The target is the dual-action ribosomal maturation protein DarP from Gammaproteobacteria.

Target sequence: MEQEYNDDDYISKSERKRESDRLQELGEKLMSLKPDDLNRLPLSDRLRRAIDESRRISAHEARRRHAQFVGRVMREDSGDQVEQALEALDNPYRARWLMDWLDKLLALADVRDSESMIQEMLEQYPHGDRQHLRNLCRNVLQARVAEDAERAAKDKFKRERRKLSDYLNEMEKLLPLY

Starting binder sequence: MSELERLIEEARELIEDDEDKRKVSEIIDRALERIERARRRGRREKSEAFERQLIAYLKRLIKFLKEHPEAAAPKQ

Folding the sequences together gives this model.
């Protein structure tokens, strides 16, 4: 069935203008990010190269056009994933609730309770690898030691905690919808 | 009142710090615009997925703020 689109030309033009402006703004934001923030985004190789190329562009008009290009590459390569990750950088509670989860895990008296915590985490980060997360949790829980433990045991605990913390941050980096 | 509207109102009431309330409100507004944009473009499954994610974000935020009231308090 054919659809009549008499208003679609007008709507399509208005939609196209809004989309172009939005993509330019997102491209400009990406180009202005500090390296640490940029590294937290799930950037395609092409998108990263486009952002890196912007550092060689100084003319104001050329930068605006390049921002439009960066925005289009972002949309083409990632849909909404990078845009949502960029928005999440402004979340004032993001790092705090990851650390809160880690602290609660490390405070478990019964290690069997970790399974419900793992399930809760994967409901938030459905792209996470359940078996990998379970292994990291088991390893850090088994490595827990008293404050007066030997240096080597304390060092092992710190390594296992860091491995888990790194994985939590990687899951957060790849959260395309928040 | 929808579940989403209730959660938004609750999250805003729990956050007392003006700067954090502003940041969370901007996150909510951008998420709502993304939901509506997908709806306008006829992408119902995407719009519903975005809505579920915003709900999940708000539930996690509310849970965190209730467990840590000091995080919601005005900063000095």
């Amino acid at each position: 069935m054919e659809q009549e689109y008499n208003d679609d030309d007008y709507i399509s033009k208005s939609e196209r203008k809004r989309e172009s402006d939005r993509l330019q703004e997102l491209g400009e934001k990406l180009m202005s990010l500090k390296p640490d923030d940029l590294n937290r985004l799930p950037l395609s190789d092409r998108l990263r190269r486009a952002i890196d190329e912007s550092r060689r562009i100084s003319a104001h008009e050329a930068r605006r056009r390049h921002a439009q290009f960066v925005g289009r590459v972002m949309r083409e390569d990632s849909g909404d994933q990078v845009e949502q990750a960029l928005e999440a950088l402004d979340n004032p509670y993001r790092a705090r609730w990851l650390m809160d989860w880690l602290d609660k895990l490390l405070a478990l008296a019964d290690v069997r309770d970790s399974e419900s915590m793992i399930q809760e985490m994967l409901e938030q980060y459905p792209h996470g690898d359940r078996q990998h997360l379970r292994n990291l949790c088991r390893n850090v829980l088994q490595a827990r030691v008293a404050e007066d433990a030997e240096r080597a045991a304390k060092d092992k605990f710190k390594r296992e905690r860091r491995k888990l913390s790194d994985y939590l941050n990687e899951m957060e980096k790849l959260l395309p919808l928040y | 009142m929808s579940e989403l509207e209730r959660l938004i109102e609750e999250a805003r009431e729990l956050i007392e710090d003006d700067e954090d309330k502003r940041k969370v409100s901007e996150i909510i507004d951008r998420a709502l615009e993304r939901i509506e944009r997908a709806r306008r473009r006829g992408r119902r499954e995407k719009s519903e997925a975005f809505e579920r994610q915003l709900i999940a974000y708000l539930k996690r935020l509310i849970k965190f703020l209730k467990e840590h009231p000091e995080a919601a308090a005005p900063k000095q």

All structures and binding outcomes here are computed predictions, and none has been measured experimentally.

## Candidate 1: positions 20 and 41

With D20->W + R41->Y in the binder, predicted affinity falls far below that of the starting design, the first reference. D20 packs against the target's P92 and Y93 and hydrogen-bonds to Y93, while R41 forms salt bridges with the target's E15 and E19. Aromatic replacements remove both charges, and the model finds no reliable binding position. Either mutation could be responsible.

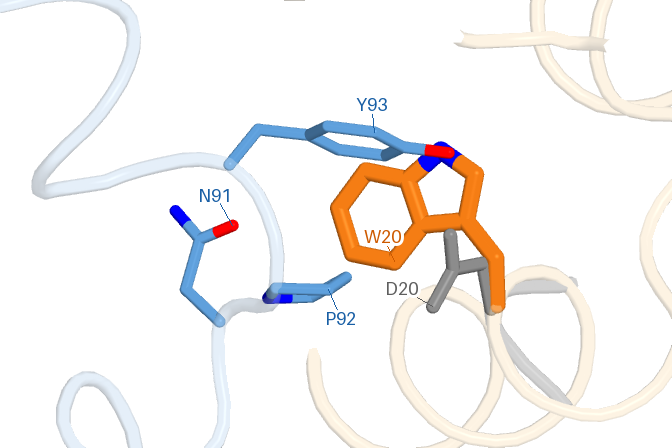
D20->W overlaid on the reference pose near target N91, P92 and Y93, with the old side chain gray, the new one orange and target residues blue. The close-ups each come from a single predicted structure, whose polar contacts are dashed; the description keeps to bonds found in a majority of the models.

## Candidate 2: positions 45 and 65

E45->K + L65->A is computed to be strongly unfavorable, leaving no convincing complex. Both sit in binder helix 3, where E45 has no lasting target contact and L65 rests against the target's Y93. Alanine may be too short to cover that ring, although the charge reversal could also contribute.

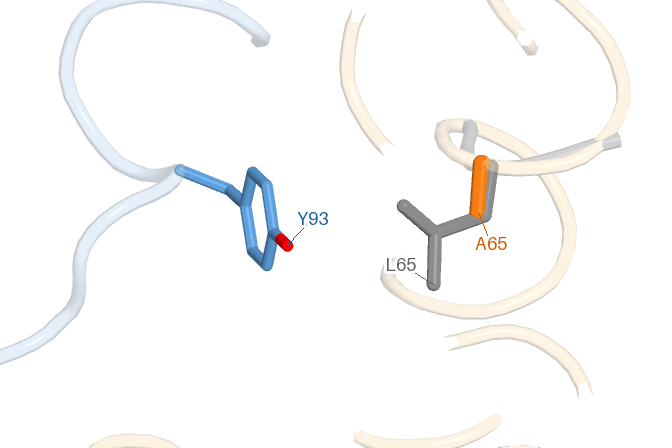
L65->A overlaid on the reference pose beside target Y93.

## Candidate 3: positions 37, 53 and 67

Computed binding drops sharply with R37->M + Q53->V + E67->P, and the binder's placement becomes uncertain. In the reference, R37 pairs with the target's E83, Q53 packs against its L177 and Y178, and E67 pairs with its K104. The replacements cannot form those salt bridges, and proline may also distort helix 3.

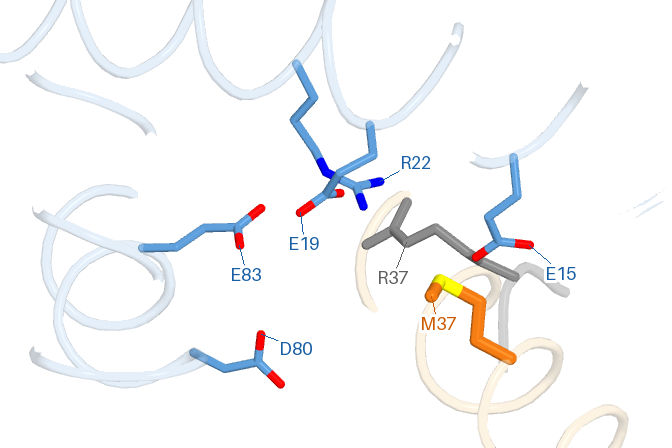
R37->M with target E15, E19, R22, D80 and E83.

## Candidate 4: position 57

Y57->G raises predicted affinity, and this candidate becomes the reference. The tyrosine in helix 3 packs against the target's W97, whereas glycine merely grazes its Y178. Binder L61 also loses contact with W97, while R60 gains a hydrogen bond to target Q124. Removing the ring may let the helix settle more comfortably, suggesting that a large contact is not always a useful one.

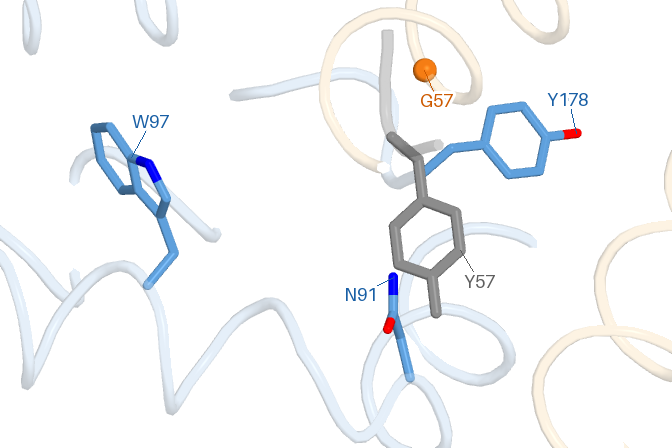
Y57->G with target N91, W97 and Y178.

## Candidate 5: positions 27 and 64

The model rates I27->V + F64->H as less likely to bind than the reference. Valine keeps isoleucine's contacts with target N91 and Y178 and adds D90. F64, however, spans the target's Y93, R96 and W97, while the smaller, more polar histidine retains only W97. That reduced coverage is a plausible cause, but neither mutation is tested alone.

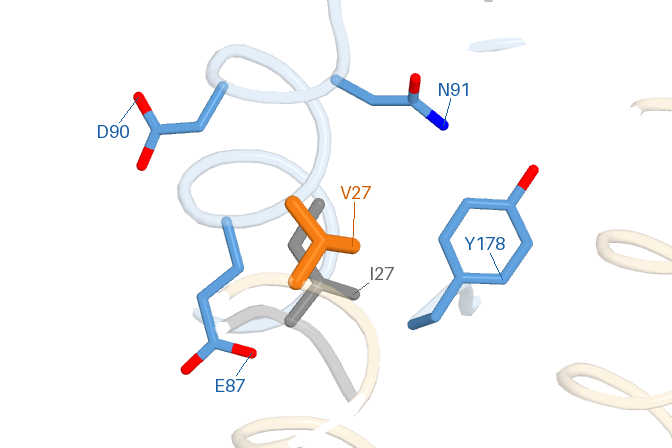
I27->V with target E87, D90, N91 and Y178.

## Candidate 6: position 53

Predicted affinity decreases with Q53->I. Glutamine hydrogen-bonds to the target's Q84 and packs against its Y178, and isoleucine trades both for packing against P176. Binder R60 also loses its hydrogen bond to target Q124. The result suggests that position 53 suits a polar side chain.

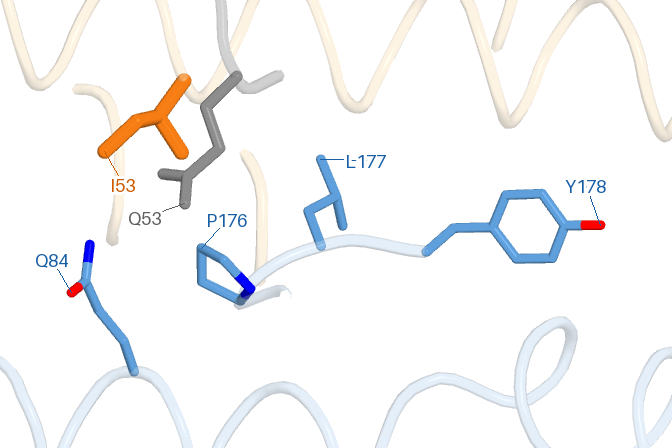
Q53->I with target Q84, P176, L177 and Y178.

## Candidate 7: positions 53, 65 and 74

Computed binding goes up with Q53->E + L65->I + P74->R, and all three pass into the new reference. E53 only brushes target Q84 and L177, and I65 preserves the packing on target Y93. In the binder's tail, where proline has no lasting contact, R74 forms a salt bridge with target D103 and a backbone hydrogen bond to R96. This added anchor may explain the gain, though its effect is not isolated. Binder R60 again loses its bond to target Q124, so that bond appears dispensable.

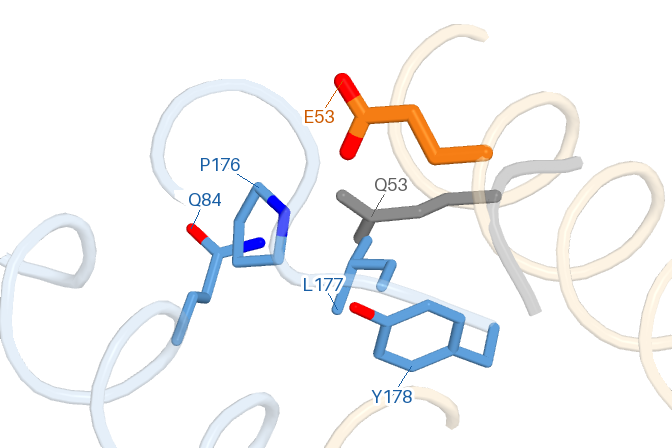
Q53->E with target Q84, P176, L177 and Y178.

## Candidate 8: position 37

R37->F leaves predicted affinity essentially unchanged, and the reference stays. The arginine in helix 2 now forms a salt bridge with target D80, while phenylalanine finds no consistent partner. That bridge seems to contribute little, perhaps because water competes for exposed charges.

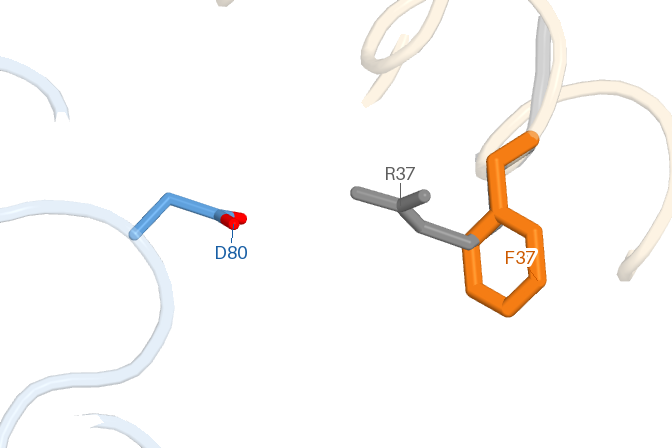
R37->F beside target D80.

## Candidate 9: positions 26 and 71

Predicted affinity is lower for E26->K + A71->T. Lysine swaps a salt bridge with target R22 for one with E25, and threonine adds a hydrogen bond to alanine's packing on target D100. Nearby, binder H68 loses its hydrogen bond to target K104. These mixed changes do not clearly explain the decline.

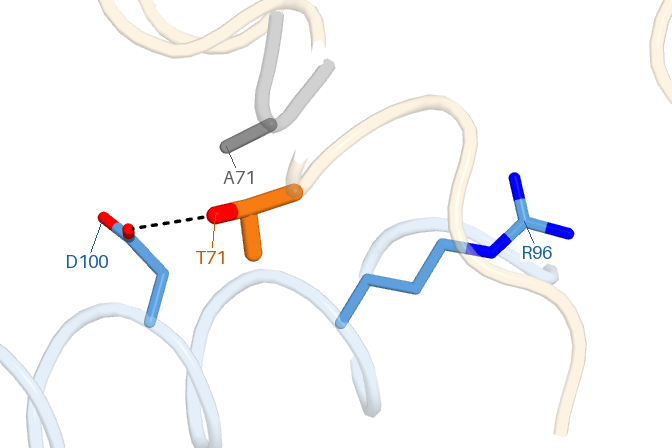
A71->T with target R96 and D100.

## Candidate 10: position 24

V24->P makes the binder far less likely to bind, by the model, with no well-defined complex. V24 packs against target Y93 from helix 2. Proline lacks the backbone NH that a helix uses for hydrogen bonding, so it probably disturbs both this contact and the helix supporting it.

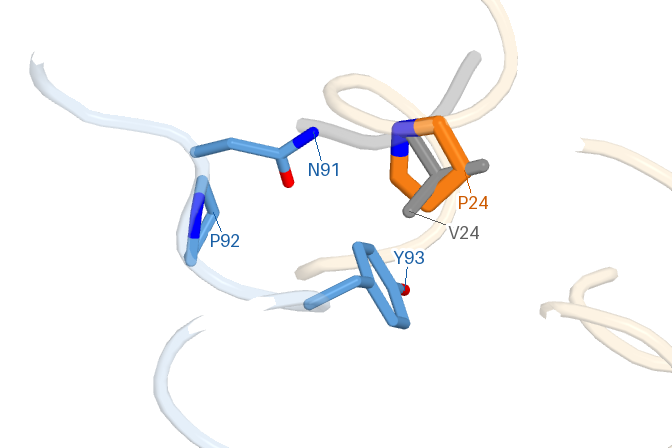
V24->P with target N91, P92 and Y93.

## Candidate 11: positions 23, 60 and 65

Computed binding goes down steeply with K23->S + R60->A + I65->A, and no dependable pose emerges. K23 packs on target P92, R60 touches target Q124 and hydrogen-bonds to Y125, and I65 meets target Y93. The short replacements probably reach these partners poorly. Alanine at 65 again accompanies a large loss, but again with other mutations.

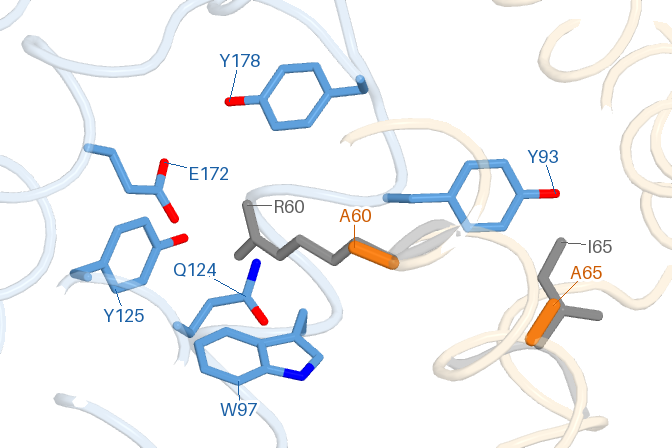
R60->A + I65->A overlaid on the reference pose near target Y93, W97, Q124 and Y125.

## Candidate 12: positions 20, 27 and 58

D20->Y + I27->V + L58->I is computed to be highly unfavorable, and the binding position is unresolved. D20 now pairs with target R96 while packing on P92 and Y93. I27 lies against target E87 and N91, and L58 scarcely reaches Y178. Exchanging a compact acid for a ring is the most drastic change and echoes candidate 1, though V27 also appears in an earlier decline.

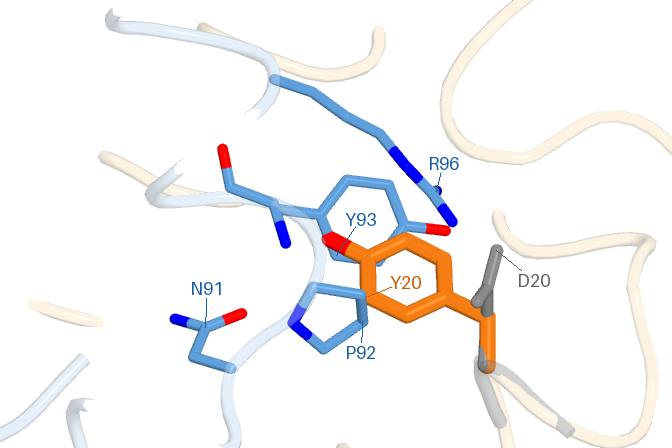
D20->Y overlaid on the reference pose near target N91, P92, Y93 and R96.

## Candidate 13: position 27

I27->K alone greatly decreases predicted affinity, and the model cannot place the binder with confidence. Isoleucine packs against target E87 and N91. Although a nearby acid might seem to invite lysine, the site appears to need nonpolar packing, and burying a charge there may be costly.

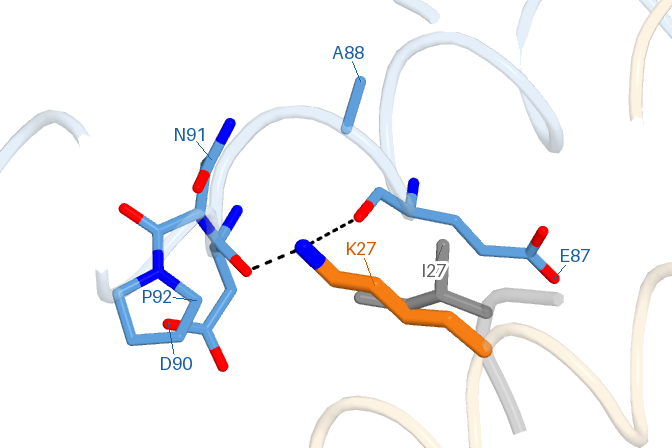
I27->K with target E87, A88, D90, N91 and P92.

## Candidate 14: positions 15 and 75

Predicted affinity is much lower with I15->W + K75->Q, which yields no settled complex. Both positions lie in binder loops. I15 packs on target Y93, while K75 sits near the like charge of target R96. Glutamine should ease that repulsion, so crowding by tryptophan is the likelier explanation.

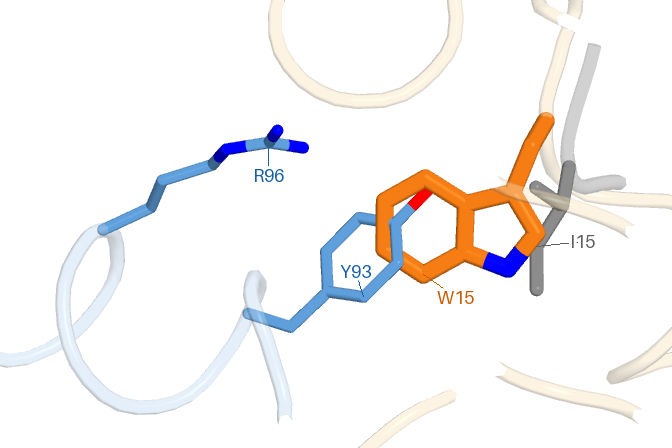
I15->W overlaid on the reference pose near target Y93 and R96.

## Candidate 15: positions 30, 54 and 76

With R30->D + L54->F + Q76->Y, computed binding plunges and the pose becomes unreliable. R30 packs against target R22 and E87, while L54 lightly touches target L177 and Y178, and Q76 skims P92, A95 and R96. Aspartate could be repelled by E87, or either new ring could fit poorly.

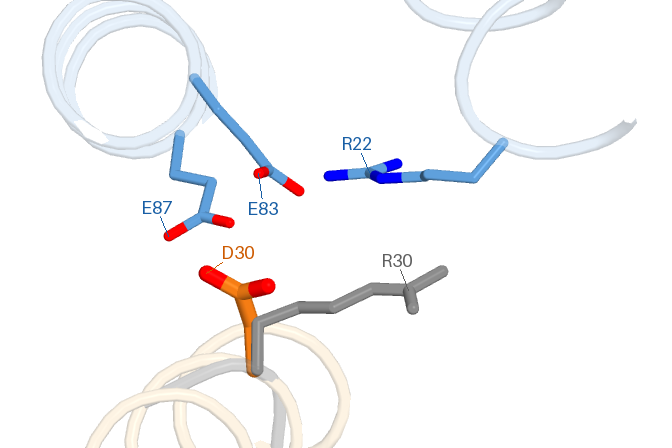
R30->D overlaid on the reference pose near target R22, E83 and E87.

## Candidate 16: positions 54 and 61

Predicted affinity increases with L54->I + L61->I, making this the reference. Both mutations reshape a helix 3 side chain without changing its size. Position 54 still just touches target Y178, position 61 still packs on Y93, and binder E26 no longer lies close to the like charge of target E25. A subtly better fit is possible, but the contacts offer no clear explanation.

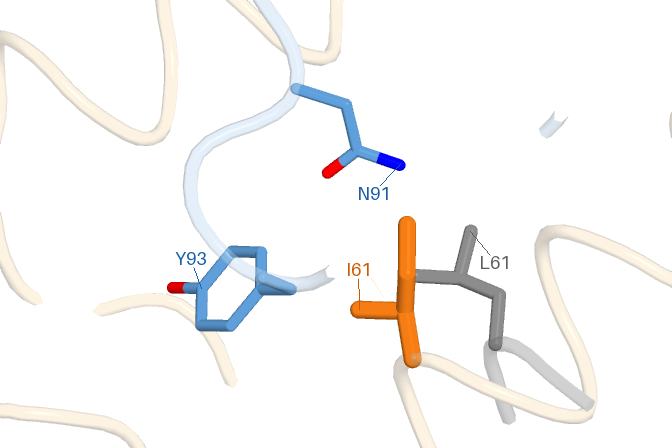
L61->I with target N91 and Y93.

## Candidate 17: position 42

The model finds G42->F much less likely to bind and gives it no trustworthy pose. G42 sits in the loop between helices 2 and 3, only grazing target Y5. Glycine permits backbone angles that other residues resist, so phenylalanine may strain the turn or crowd the target.

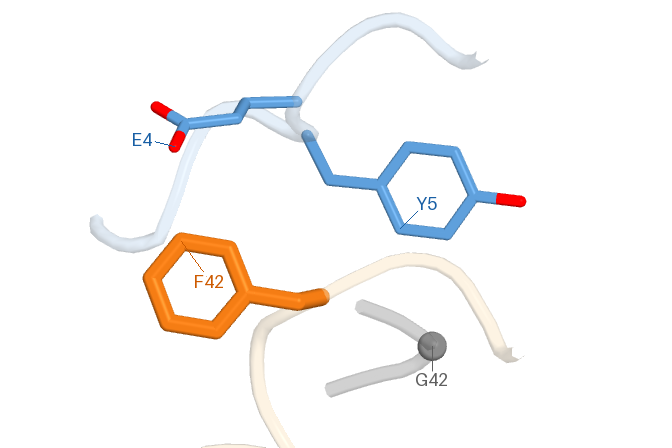
G42->F overlaid on the reference pose near target E4 and Y5.

## The resulting design

Candidate 16 is the best overall, carrying Q53->E + L54->I + Y57->G + L61->I + L65->I + P74->R. Its predicted affinity is far higher than the starting design's, and its interface is modelled with confidence.

Final binder sequence: MSELERLIEEARELIEDDEDKRKVSEIIDRALERIERARRRGRREKSEAFEREIIAGLKRIIKFIKEHPEAAARKQ

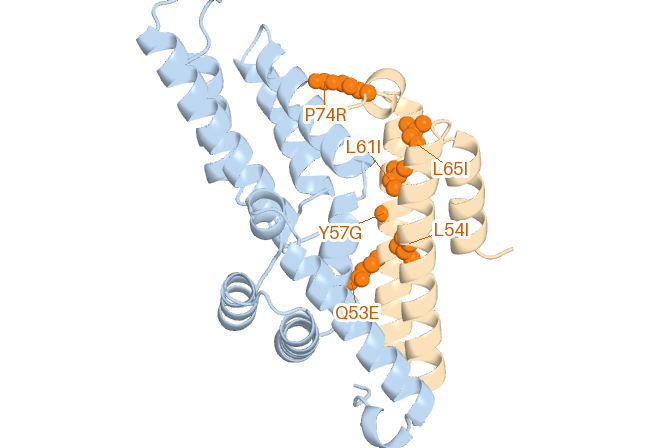
The final complex, with the target pale blue, the binder pale orange and side chains that differ from the start as orange spheres.

## What DarP wants from a binder

The predictions favor close nonpolar packing around the target's Y93, supplied by binder I15, V24, I61, I65 and A72, with F64 extending across target R96, W97 and D100. Binder I27 suits the surface at target N91 and Y178, and glycine is preferred to tyrosine at binder position 57.

Around this core, the favored design uses polar side chains. Binder D20 pairs with target R96, R74 with D103, and E53 hydrogen-bonds to Q84. Basic binder residues 34, 40, 43 and 46 meet target acids, although the similar pairing at 37 appears optional.

The clearest things to avoid in the binder, by the model, are proline at 24, lysine at 27, phenylalanine at 42 and isoleucine at 53. Large rings at 15 or 20, histidine at 64 and alanine at 65 are also suspect, but that evidence comes only from combined mutations.